The chosen site on this tetratricopeptide TPR_1 repeat-containing protein from Caldicellulosiruptor poses a mixed chemical problem. Its largely helical surface places aromatic and aliphatic side chains among many acidic and several basic ones, so a binder must cover nonpolar patches without burying unpaired charges.

Target sequence: MAEWWEIKLNPKKLKKMIETKLEEIKNDERYGIMDNFAFIAAGRYYMYLGDFEEGKKYILKAIEVKKKDIDTFIKECGYESEAVAINKVRLAKMYRWVGEMDKLKQECLEAANIFRKIYEEEKKTDSVLVLYPDSSRDFYVAWSAAEYYLGNYQMAVDVEKIYAKNTFGIVSSGLAEYILKKDVQALKNQIKILVEGIIEFKCAPNYDTNVYDPWHWYEEAKKIAGLPGIFSLFDLSPPLLPIW

Starting nanobody (VHH) sequence: QVQLQESGGGLVQAGGSLRLSCTTSGFTPSDVIDSWFRQAPGEEREFVGAIDSSGYTTDYADSVEGRFTISRDNAKNTFYLQMNSLKTEDTAVYYCARNFGDFGRARFPSAVHVWGQGTQVTVSS

Modelled complex:
């Protein structure tokens, strides 16, 4: 029987999904393409299958691709651009999956500084970012995630207030709020919502480039709560808000 | 540097179909947002639709939803606009575009980072 917070994945389906992603990787290599989606998906599938050494190898490949992506974004858009900041958060999430916590925090710090600067400048001109925050979901969700990982919990909450006028809340902002208020029941409810949503919409444990990544935040919420999961394999820090 | 090149434009009868292609060259990062815009004579560029690099997320202008479909083939560094049930008001120069930032901002021409050269689509009655 699975616990209320637990999602059990079928090992036969996972193996099939891995085979599909390995075939995609092989085909991409024939054309000289290094697509990090396939690497992340294969890596996460291996981790859920219990093969953490193989899973980590694929996530490390995705990290190297994303670093090159960011170099390109710097050349095309400049260092202090939303493209660079959003993708630094995507890179930070990959570091989370391999336990590189110092590198995660470094990327989040750099990203947060860029987000703060862009927001303050764009506020002066009533830009699309400010006037239509629901058209800037990736910006605000990534900004909240960066502040969350830096331990800037009040700032993560404040980012949601800017964004969420007519939208669903940001998971990292919610987690930040629960930590600040020591609200164990709200954390339990968040985990239930993530579990129910993953099951109802049949979300695979793969990469979600929209910065809302329910498997990532499900694992993060479990880590905060002191529940077993992927992140406790690489991050031995004590739970921030144990539910037990 | 990243470059975008459209192809597949031409003349087509109303009610017909046409498929546009946009081929990317140079180093192509993952996590890009690819889009189509169009511009009729004397008008500003109009958003047609966008797709993220995973293919998971798409968005369409109301005027084309249900008739046009954006897709991508990352192995060929190409994304597509399949245009069905074409109308004379679809006549325009079509541009592919790439945004390295936020998906929601991809519908605004001011947020586009890289433009293609454009391809003419003419729909005759």
């Amino acid at each position: 029987m699975a616990e209320w917070w637990e999602i059990k994945l079928n090992p036969k389906k996972l193996k099939k999904m891995i085979e599909t992603k390995l075939e995609e990787i092989k085909n991409d290599e024939r054309y000289g393409i290094m697509d990090n989606f396939a690497f992340i998906a294969a890596g996460r599938y291996y981790m859920y299958l219990g093969d953490f050494e193989e899973g980590k190898k694929y996530i490390l490949k995705a990290i190297e691709v994303k670093k090159k992506d960011i170099d390109t974004f710097i050349k095309e858009c400049g260092y202090e651009s939303e493209a660079v900041a959003i993708n630094k958060v995507r890179l930070a999430k990959m570091y989370r999956w391999v336990g590189e916590m110092d590198k995660l925090k470094q990327e989040c710090l750099e990203a947060a500084n860029i987000f703060r600067k862009i927001y303050e400048e764009e506020k002066k001109t009533d830009s699309v970012l400010v006037l239509y925050p629901d058209s800037s979901r990736d910006f605000y969700v990534a900004w909240s995630a960066a502040e969350y990982y830096l331990g800037n919990y009040q700032m993560a909450v404040d980012v949601e207030k800017i964004y969420a006028k007519n939208t669903f809340g940001i998971v990292s902002s919610g987690l930040a709020e629960y930590i600040l208020k020591k609200d164990v029941q709200a954390l339990k409810n968040q985990i239930k919502i993530l579990v129910e949503g993953i099951i109802e919409f049949k979300c695979a444990p793969n990469y979600d480039t929209n910065v809302y990544d329910p498997w990532h935040w499900y694992e993060e919420a479990k880590k905060i709560a002191g529940l077993p999961g992927i992140f406790s394999l690489f991050d031995l820090s004590p739970p921030l808000l144990p539910i037990w | 540097q990243v470059q975008l090149q459209e192809s597949g434009g031409g003349l087509v009868q109303a009610g017909g179909s046409l498929r546009l292609s946009c081929t990317t060259s140079g180093f192509t990062p993952s996590d890009v947002i690819d889009s189509w815009f169009r511009q009729a004579p004397g008008e500003e560029r109009e958003f047609v639709g966008a797709i993220d690099s995973s293919g998971y997320t798409t968005d369409y202008a109301d005027s084309v939803e249900g008739r046009f479909t954006i897709s991508r083939d990352n192995a060929k560094n190409t994304f597509y606009l399949q245009m069905n049930s074409l109308k004379t008001e679809d006549t325009a120069v079509y541009y592919c575009a790439r945004n390295f930032g936020d998906f929601g901002r991809a519908r605004f021409p001011s947020a586009v980072h890289v433009w293609g050269q454009g391809t003419q689509v003419t729909v005759s009655s």

All structures and effects on binding were computational predictions, and none was measured. Residues are numbered sequentially along each chain, without an antibody numbering scheme. Each design was made by mutating the best nanobody so far, called the working design, and was compared with it.

## Design 1: positions 31 and 105

The first design had tryptophan in place of Asp31 in CDR1 and histidine in place of Arg105 in CDR3. The original residues formed salt bridges with target Lys66 and Glu82, respectively. The predicted effect was strongly negative. No reliable pose emerged, so new contacts could not be assigned. Losing the two charge pairs or adding a bulky ring may have been responsible.

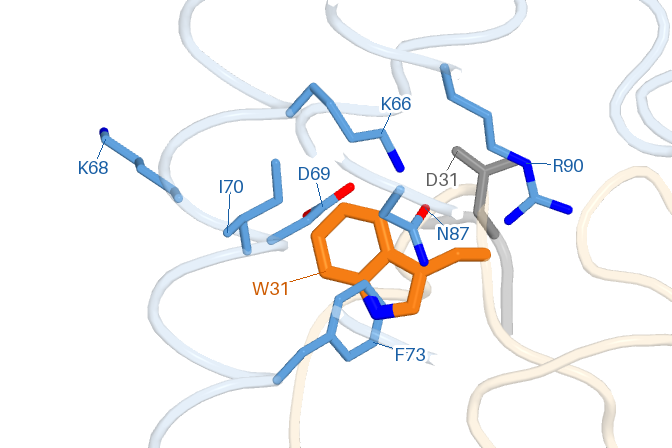
Tryptophan (orange) in place of Asp31 (gray) is overlaid on the earlier pose, with target residues including Lys66, Asp69 and Arg90 in blue. Each close-up shows one of several predicted models, with close polar atoms joined by dashes; only those that persist from model to model count as bonds in the text.

## Design 2: positions 102 and 104

CDR3 received glutamate in place of Asp102, which hydrogen-bonded to the backbone of target Arg137, Asp138 and Phe139, and aspartate in place of Gly104, which grazed target Ser135. Predicted affinity was lower. Glu102 kept those bonds and Asp104 rested against Ser135, but binder Phe103 and Arg105 lost backbone hydrogen bonds. The longer side chain or added negative charge may have displaced the loop on this acidic surface.

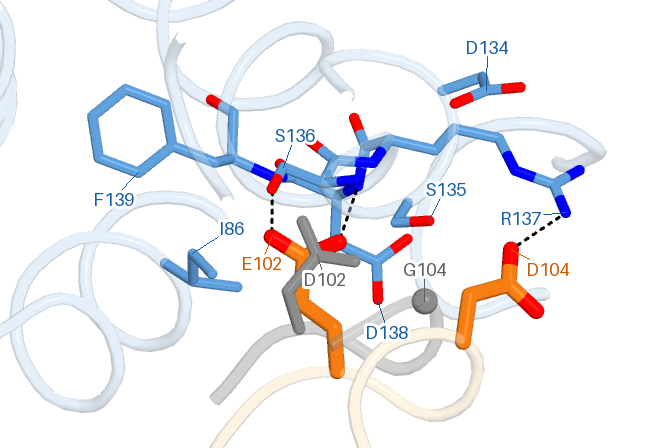
Glutamate in place of Asp102 and aspartate in place of Gly104 appear with target Ile86 and Asp134 through Phe139.

## Design 3: positions 29 and 104

The mutations were phenylalanine in place of Pro29, a CDR1 residue lying against target Asp69, Thr72 and Phe73, and tryptophan in place of Gly104, beside target Ser135. Predicted affinity was essentially unchanged, and neither was kept. Phe29 only brushed Asp69, while Trp104 contacted target Ser135 and Arg137. A gain in one loop may have offset a loss in the other.

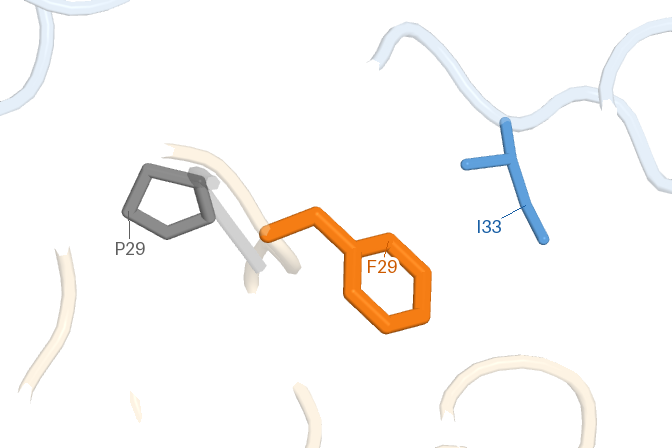
Phenylalanine in place of Pro29 is shown with target Ile33, with the earlier binder overlaid on the new pose.

## Design 4: positions 100 and 105

This design carried tyrosine in place of Phe100, which contacted target Phe73, Glu76 and Cys77 from CDR3, and lysine in place of Arg105, the partner of target Glu82. The pair was computed to be favorable and entered the working design. Tyr100 preserved the ring's contacts. Lys105 retained the salt bridge and a backbone hydrogen bond to target Ser135, and also reached target Val128 and Ser136. That extra packing may explain the gain, although neither mutation was tested alone.

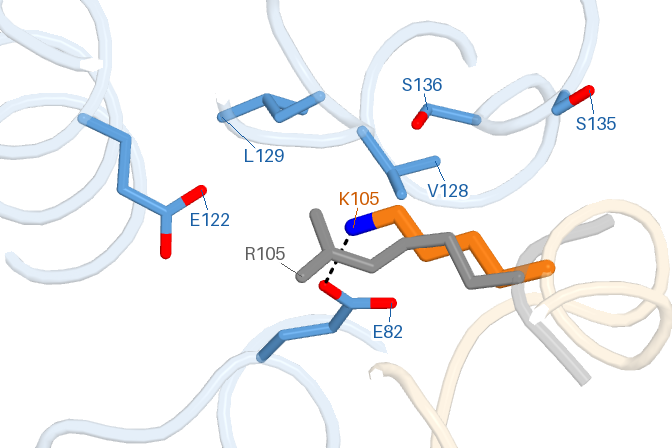
Lysine in place of Arg105 is shown among target Glu82, Val128, Ser135 and Ser136.

## Design 5: position 52

CDR2 received isoleucine in place of Asp52, which had only marginal contact with target Asn210. The predicted effect was positive, and Ile52 was carried forward. It scarcely reached target Thr209, although nearby binder Ser54 regained a contact with target Phe37 lost in design 4. The direct contacts explain little, but removing a charge at the interface edge may have reduced the cost of shedding water.

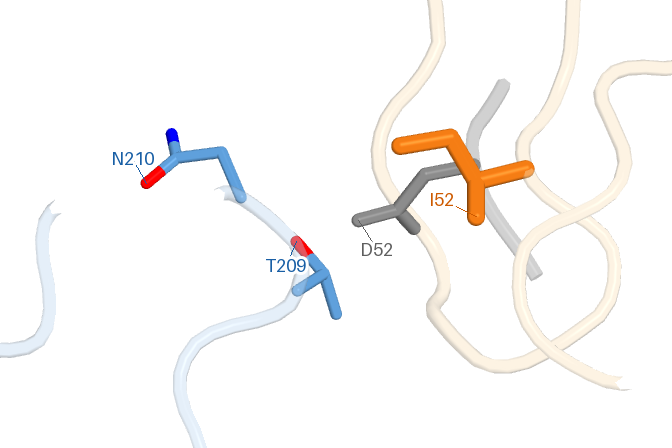
Isoleucine in place of Asp52 appears with target Thr209 and Asn210.

## Design 6: positions 101 and 103

CDR3 carried valine in place of Gly101, which lightly touched target Glu82, Ala83 and Ile86, and arginine in place of Phe103, whose backbone hydrogen-bonded to target Asp138. Predicted affinity was much lower. Arg103 formed salt bridges with target Asp138 and Asp208, and Val101 met Glu82 and Ala83, but binder Asp102 lost its backbone bond to Glu82. A branched residue at 101 may have distorted the loop, though the two effects were not separated.

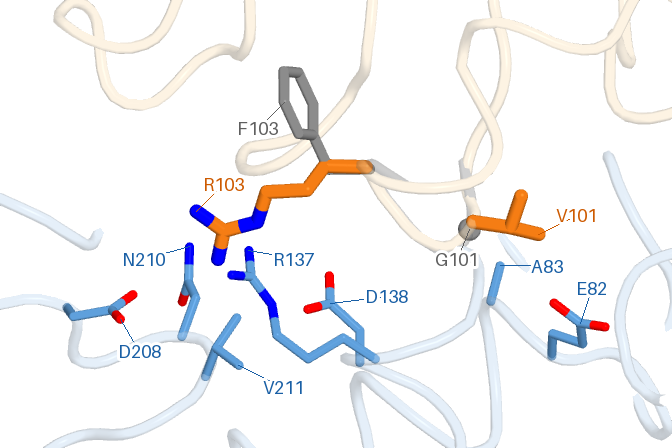
Valine in place of Gly101 and arginine in place of Phe103 appear with target Glu82, Ala83, Asp138 and Asp208.

## Design 7: positions 29 and 101

This design combined arginine in place of Pro29, which rested on the target helix bearing Phe73, with aspartate in place of Gly101, near target Glu82. The combination was computed to be highly unfavorable. Arg29 paired instead with target Asp28 and Asp35, and Asp101 sat against the like-charged Glu82. Binder Ser30 and Asp102 lost backbone hydrogen bonds. Both replacements of Gly101 thus coincided with the same loss at Asp102, suggesting that the loop needs glycine there.

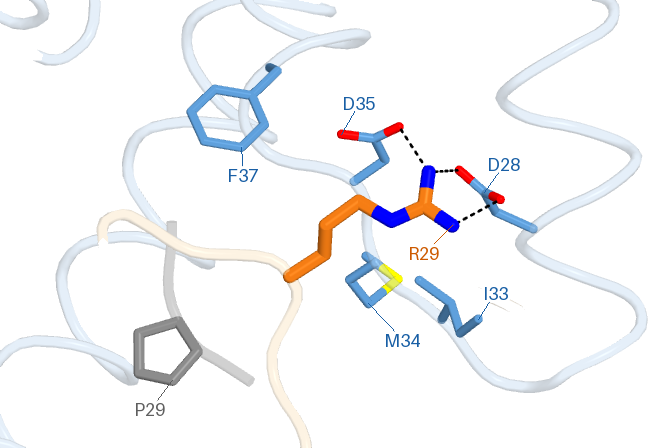
Arginine in place of Pro29 is shown with target Asp28, Ile33 and Asp35, with the earlier binder overlaid on the new pose.

## Design 8: positions 27 and 30

CDR1 received aspartate in place of Phe27, which lay against target Lys68, and lysine in place of Ser30, which contacted target Asn36 and Phe37 and hydrogen-bonded to target Asp69. The predicted effect was negative. Asp27 formed a salt bridge with Lys68, but Lys30 kept only the backbone bond to Asp69. The new charge pair apparently did not compensate for the lost packing and hydroxyl bond.

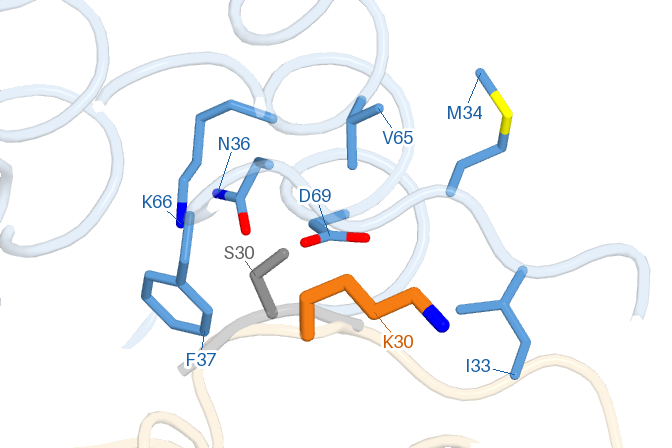
Lysine in place of Ser30 appears with target Asn36, Phe37 and Asp69.

## Design 9: positions 108 and 113

The CDR3 mutations were arginine in place of Phe108, which covered target Val128, Tyr132 and Ser135, and asparagine in place of His113, which contacted target Cys77. Predicted affinity fell sharply. Arg108 retained Val128 and hydrogen-bonded to Ser135 but lost Tyr132, while Asn113 hardly reached Cys77. Exchanging two rings for flexible polar groups probably sacrificed useful packing.

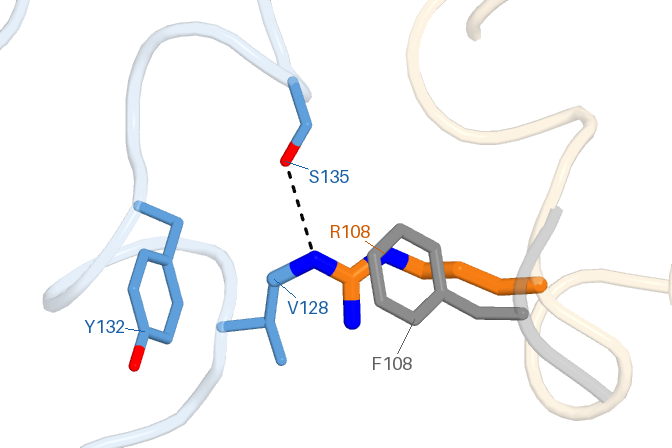
Arginine in place of Phe108 is shown with target Val128, Tyr132 and Ser135.

## Design 10: position 108

The sole mutation was valine in place of Phe108, over the target patch around Val128 and Tyr132. It was computed to be unfavorable. Val108 made no consistent target contact, and binder Lys105 lost touch with target Ser136. Hydrophobicity alone therefore seemed insufficient without the reach of the larger side chain.

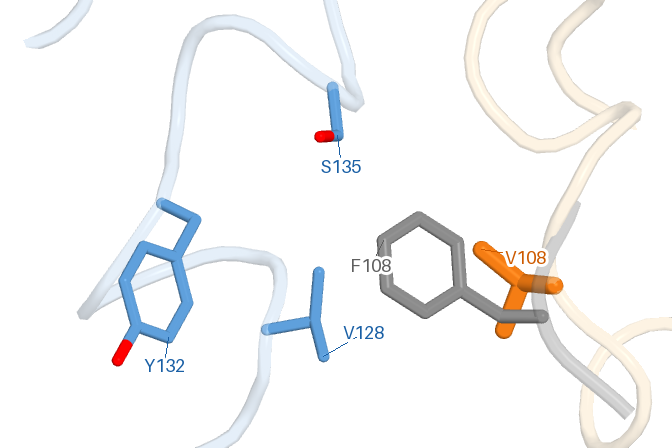
Valine in place of Phe108 appears with target Val128, Tyr132 and Ser135.

## Design 11: position 32

CDR1 carried tryptophan in place of Val32, which sat against target Phe73. The predicted effect was large and negative. Trp32 found no stable contact, binder Pro29 lost target Thr72, and binder Tyr100 lost target Glu76. The indole was probably too large for this position and disturbed its neighbors.

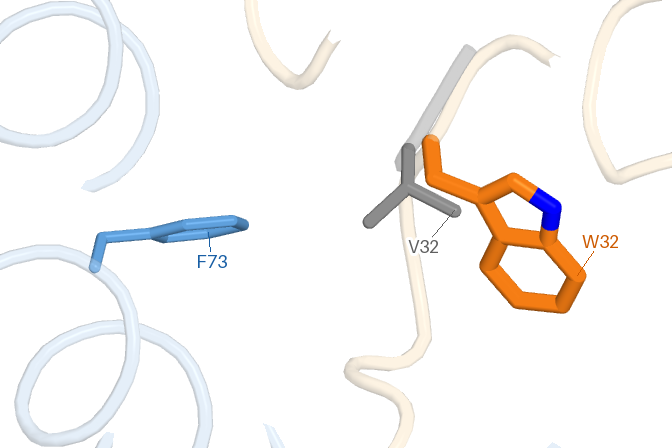
Tryptophan in place of Val32 is shown with target Phe73.

## Design 12: positions 100 and 108

This design had tryptophan in place of Tyr100, which contacted target Phe73, Glu76 and Cys77, and methionine in place of Phe108, which lay on target Val128, Tyr132 and Ser135. Predicted affinity was far lower. The binder could not be placed reliably, leaving the cause uncertain. Crowding at 100 and loss of the ring at 108 were both plausible.

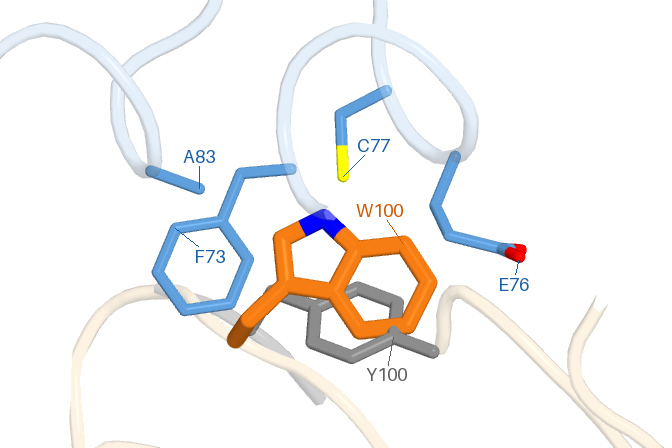
Tryptophan in place of Tyr100 is overlaid on the earlier pose, with target Phe73, Glu76, Cys77 and Ala83.

## Design 13: position 105

The mutation was leucine in place of Lys105, which paired with target Glu82 and touched target Val128 and Ser136. Its predicted effect was negative. Leu105 contacted target Leu129 and Ser136 and kept the backbone bond to target Ser135, but the salt bridge disappeared. Nonpolar contact apparently could not substitute for the positive charge.

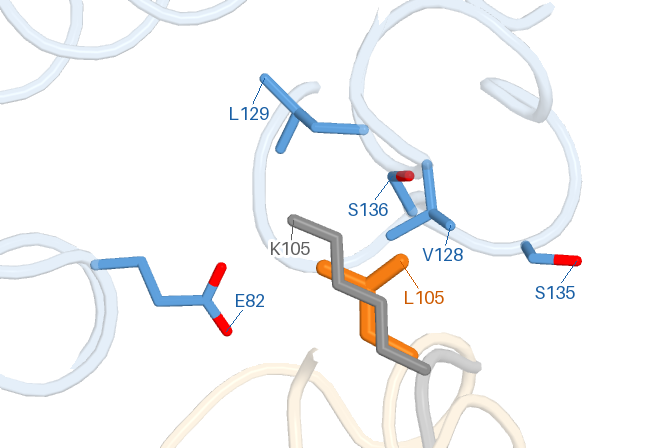
Leucine in place of Lys105 appears with target Glu82, Val128, Leu129 and Ser136.

## Design 14: position 31

CDR1 received glutamine in place of Asp31, which in the working design formed salt bridges with target Lys66 and Arg90 while lying near target Asp69. The change was computed to be unfavorable. Gln31 still touched target Phe37 and Arg90 but formed neither bridge, and binder Val32 lost target Phe73. The two attractions probably outweighed any repulsion from Asp69.

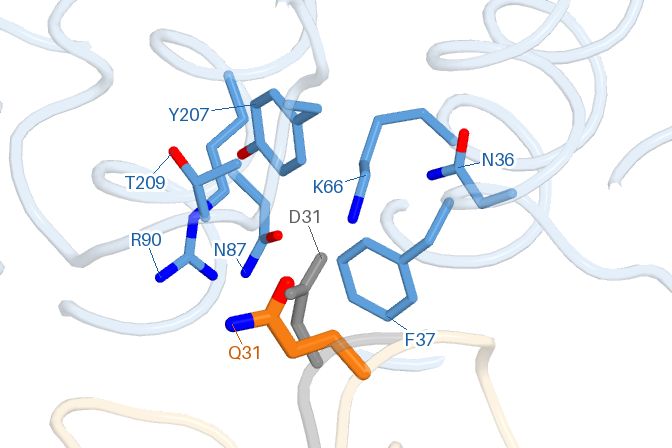
Glutamine in place of Asp31 is shown with target Phe37, Lys66 and Arg90.

## Design 15: positions 57 and 103

This design combined phenylalanine in place of Thr57, a CDR2 residue grazing target Thr209, with lysine in place of Phe103, whose backbone bonded to target Asp138. Predicted affinity was higher, and both mutations were kept. Lys103 preserved that bond and added a salt bridge to Asp138. Phe57 had no persistent target contact, although binder Tyr56 now met target Phe37. Either mutation could have contributed, and the result suggested that positive charge at 103 was not itself the problem in design 6.

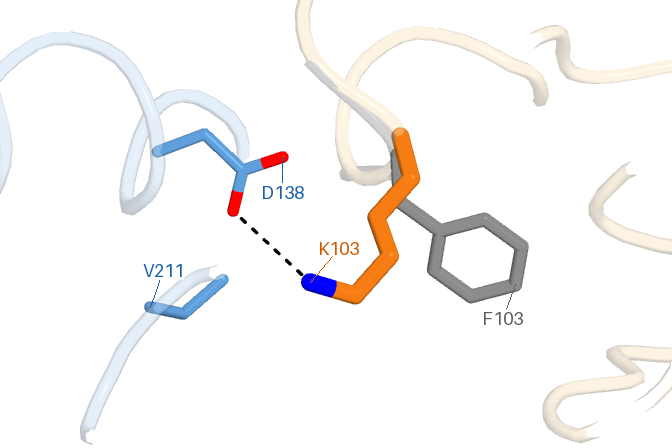
Lysine in place of Phe103 appears with target Asp138 and Val211.

## What the predictions favor

Design 15 was the best overall, with predicted affinity far higher than at the start. Its confidently modelled complex carried the binder mutations to Ile52, Phe57, Tyr100, Lys103 and Lys105.

Final sequence: QVQLQESGGGLVQAGGSLRLSCTTSGFTPSDVIDSWFRQAPGEEREFVGAIISSGYFTDYADSVEGRFTISRDNAKNTFYLQMNSLKTEDTAVYYCARNYGDKGKARFPSAVHVWGQGTQVTVSS

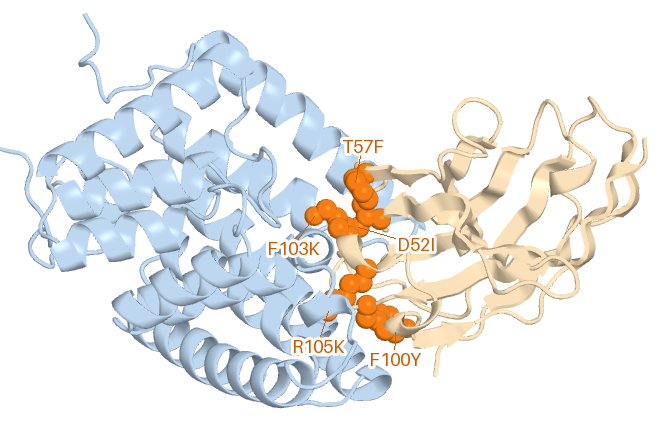
The whole final complex shows the target in pale blue, the binder in pale orange and the mutated side chains as orange spheres.

The predictions favor charges matched to local partners: binder Asp31 against target Lys66 and Arg90, lysine at 105 against target Glu82, and possibly lysine at 103 against target Asp138. They also favor preserving the hydrogen bonds from binder Ser30 to target Asp69 and from binder Asp102 to the target backbone at 137 to 139, probably supported by glycine at 101.

For packing, the preferred binder has compact valine at 32 and tyrosine or phenylalanine at 100 around target Phe73, with phenylalanine at 108 reaching target Val128 and Tyr132. At peripheral position 52, isoleucine is preferred to aspartate. Single mutations argue against great bulk at 32, a short side chain at 108 and neutralizing 31 or 105. Paired mutations argue, less conclusively, against tryptophan at 31 or 100, replacing Gly101, and gaining salt bridges at the expense of existing hydrogen bonds and packing.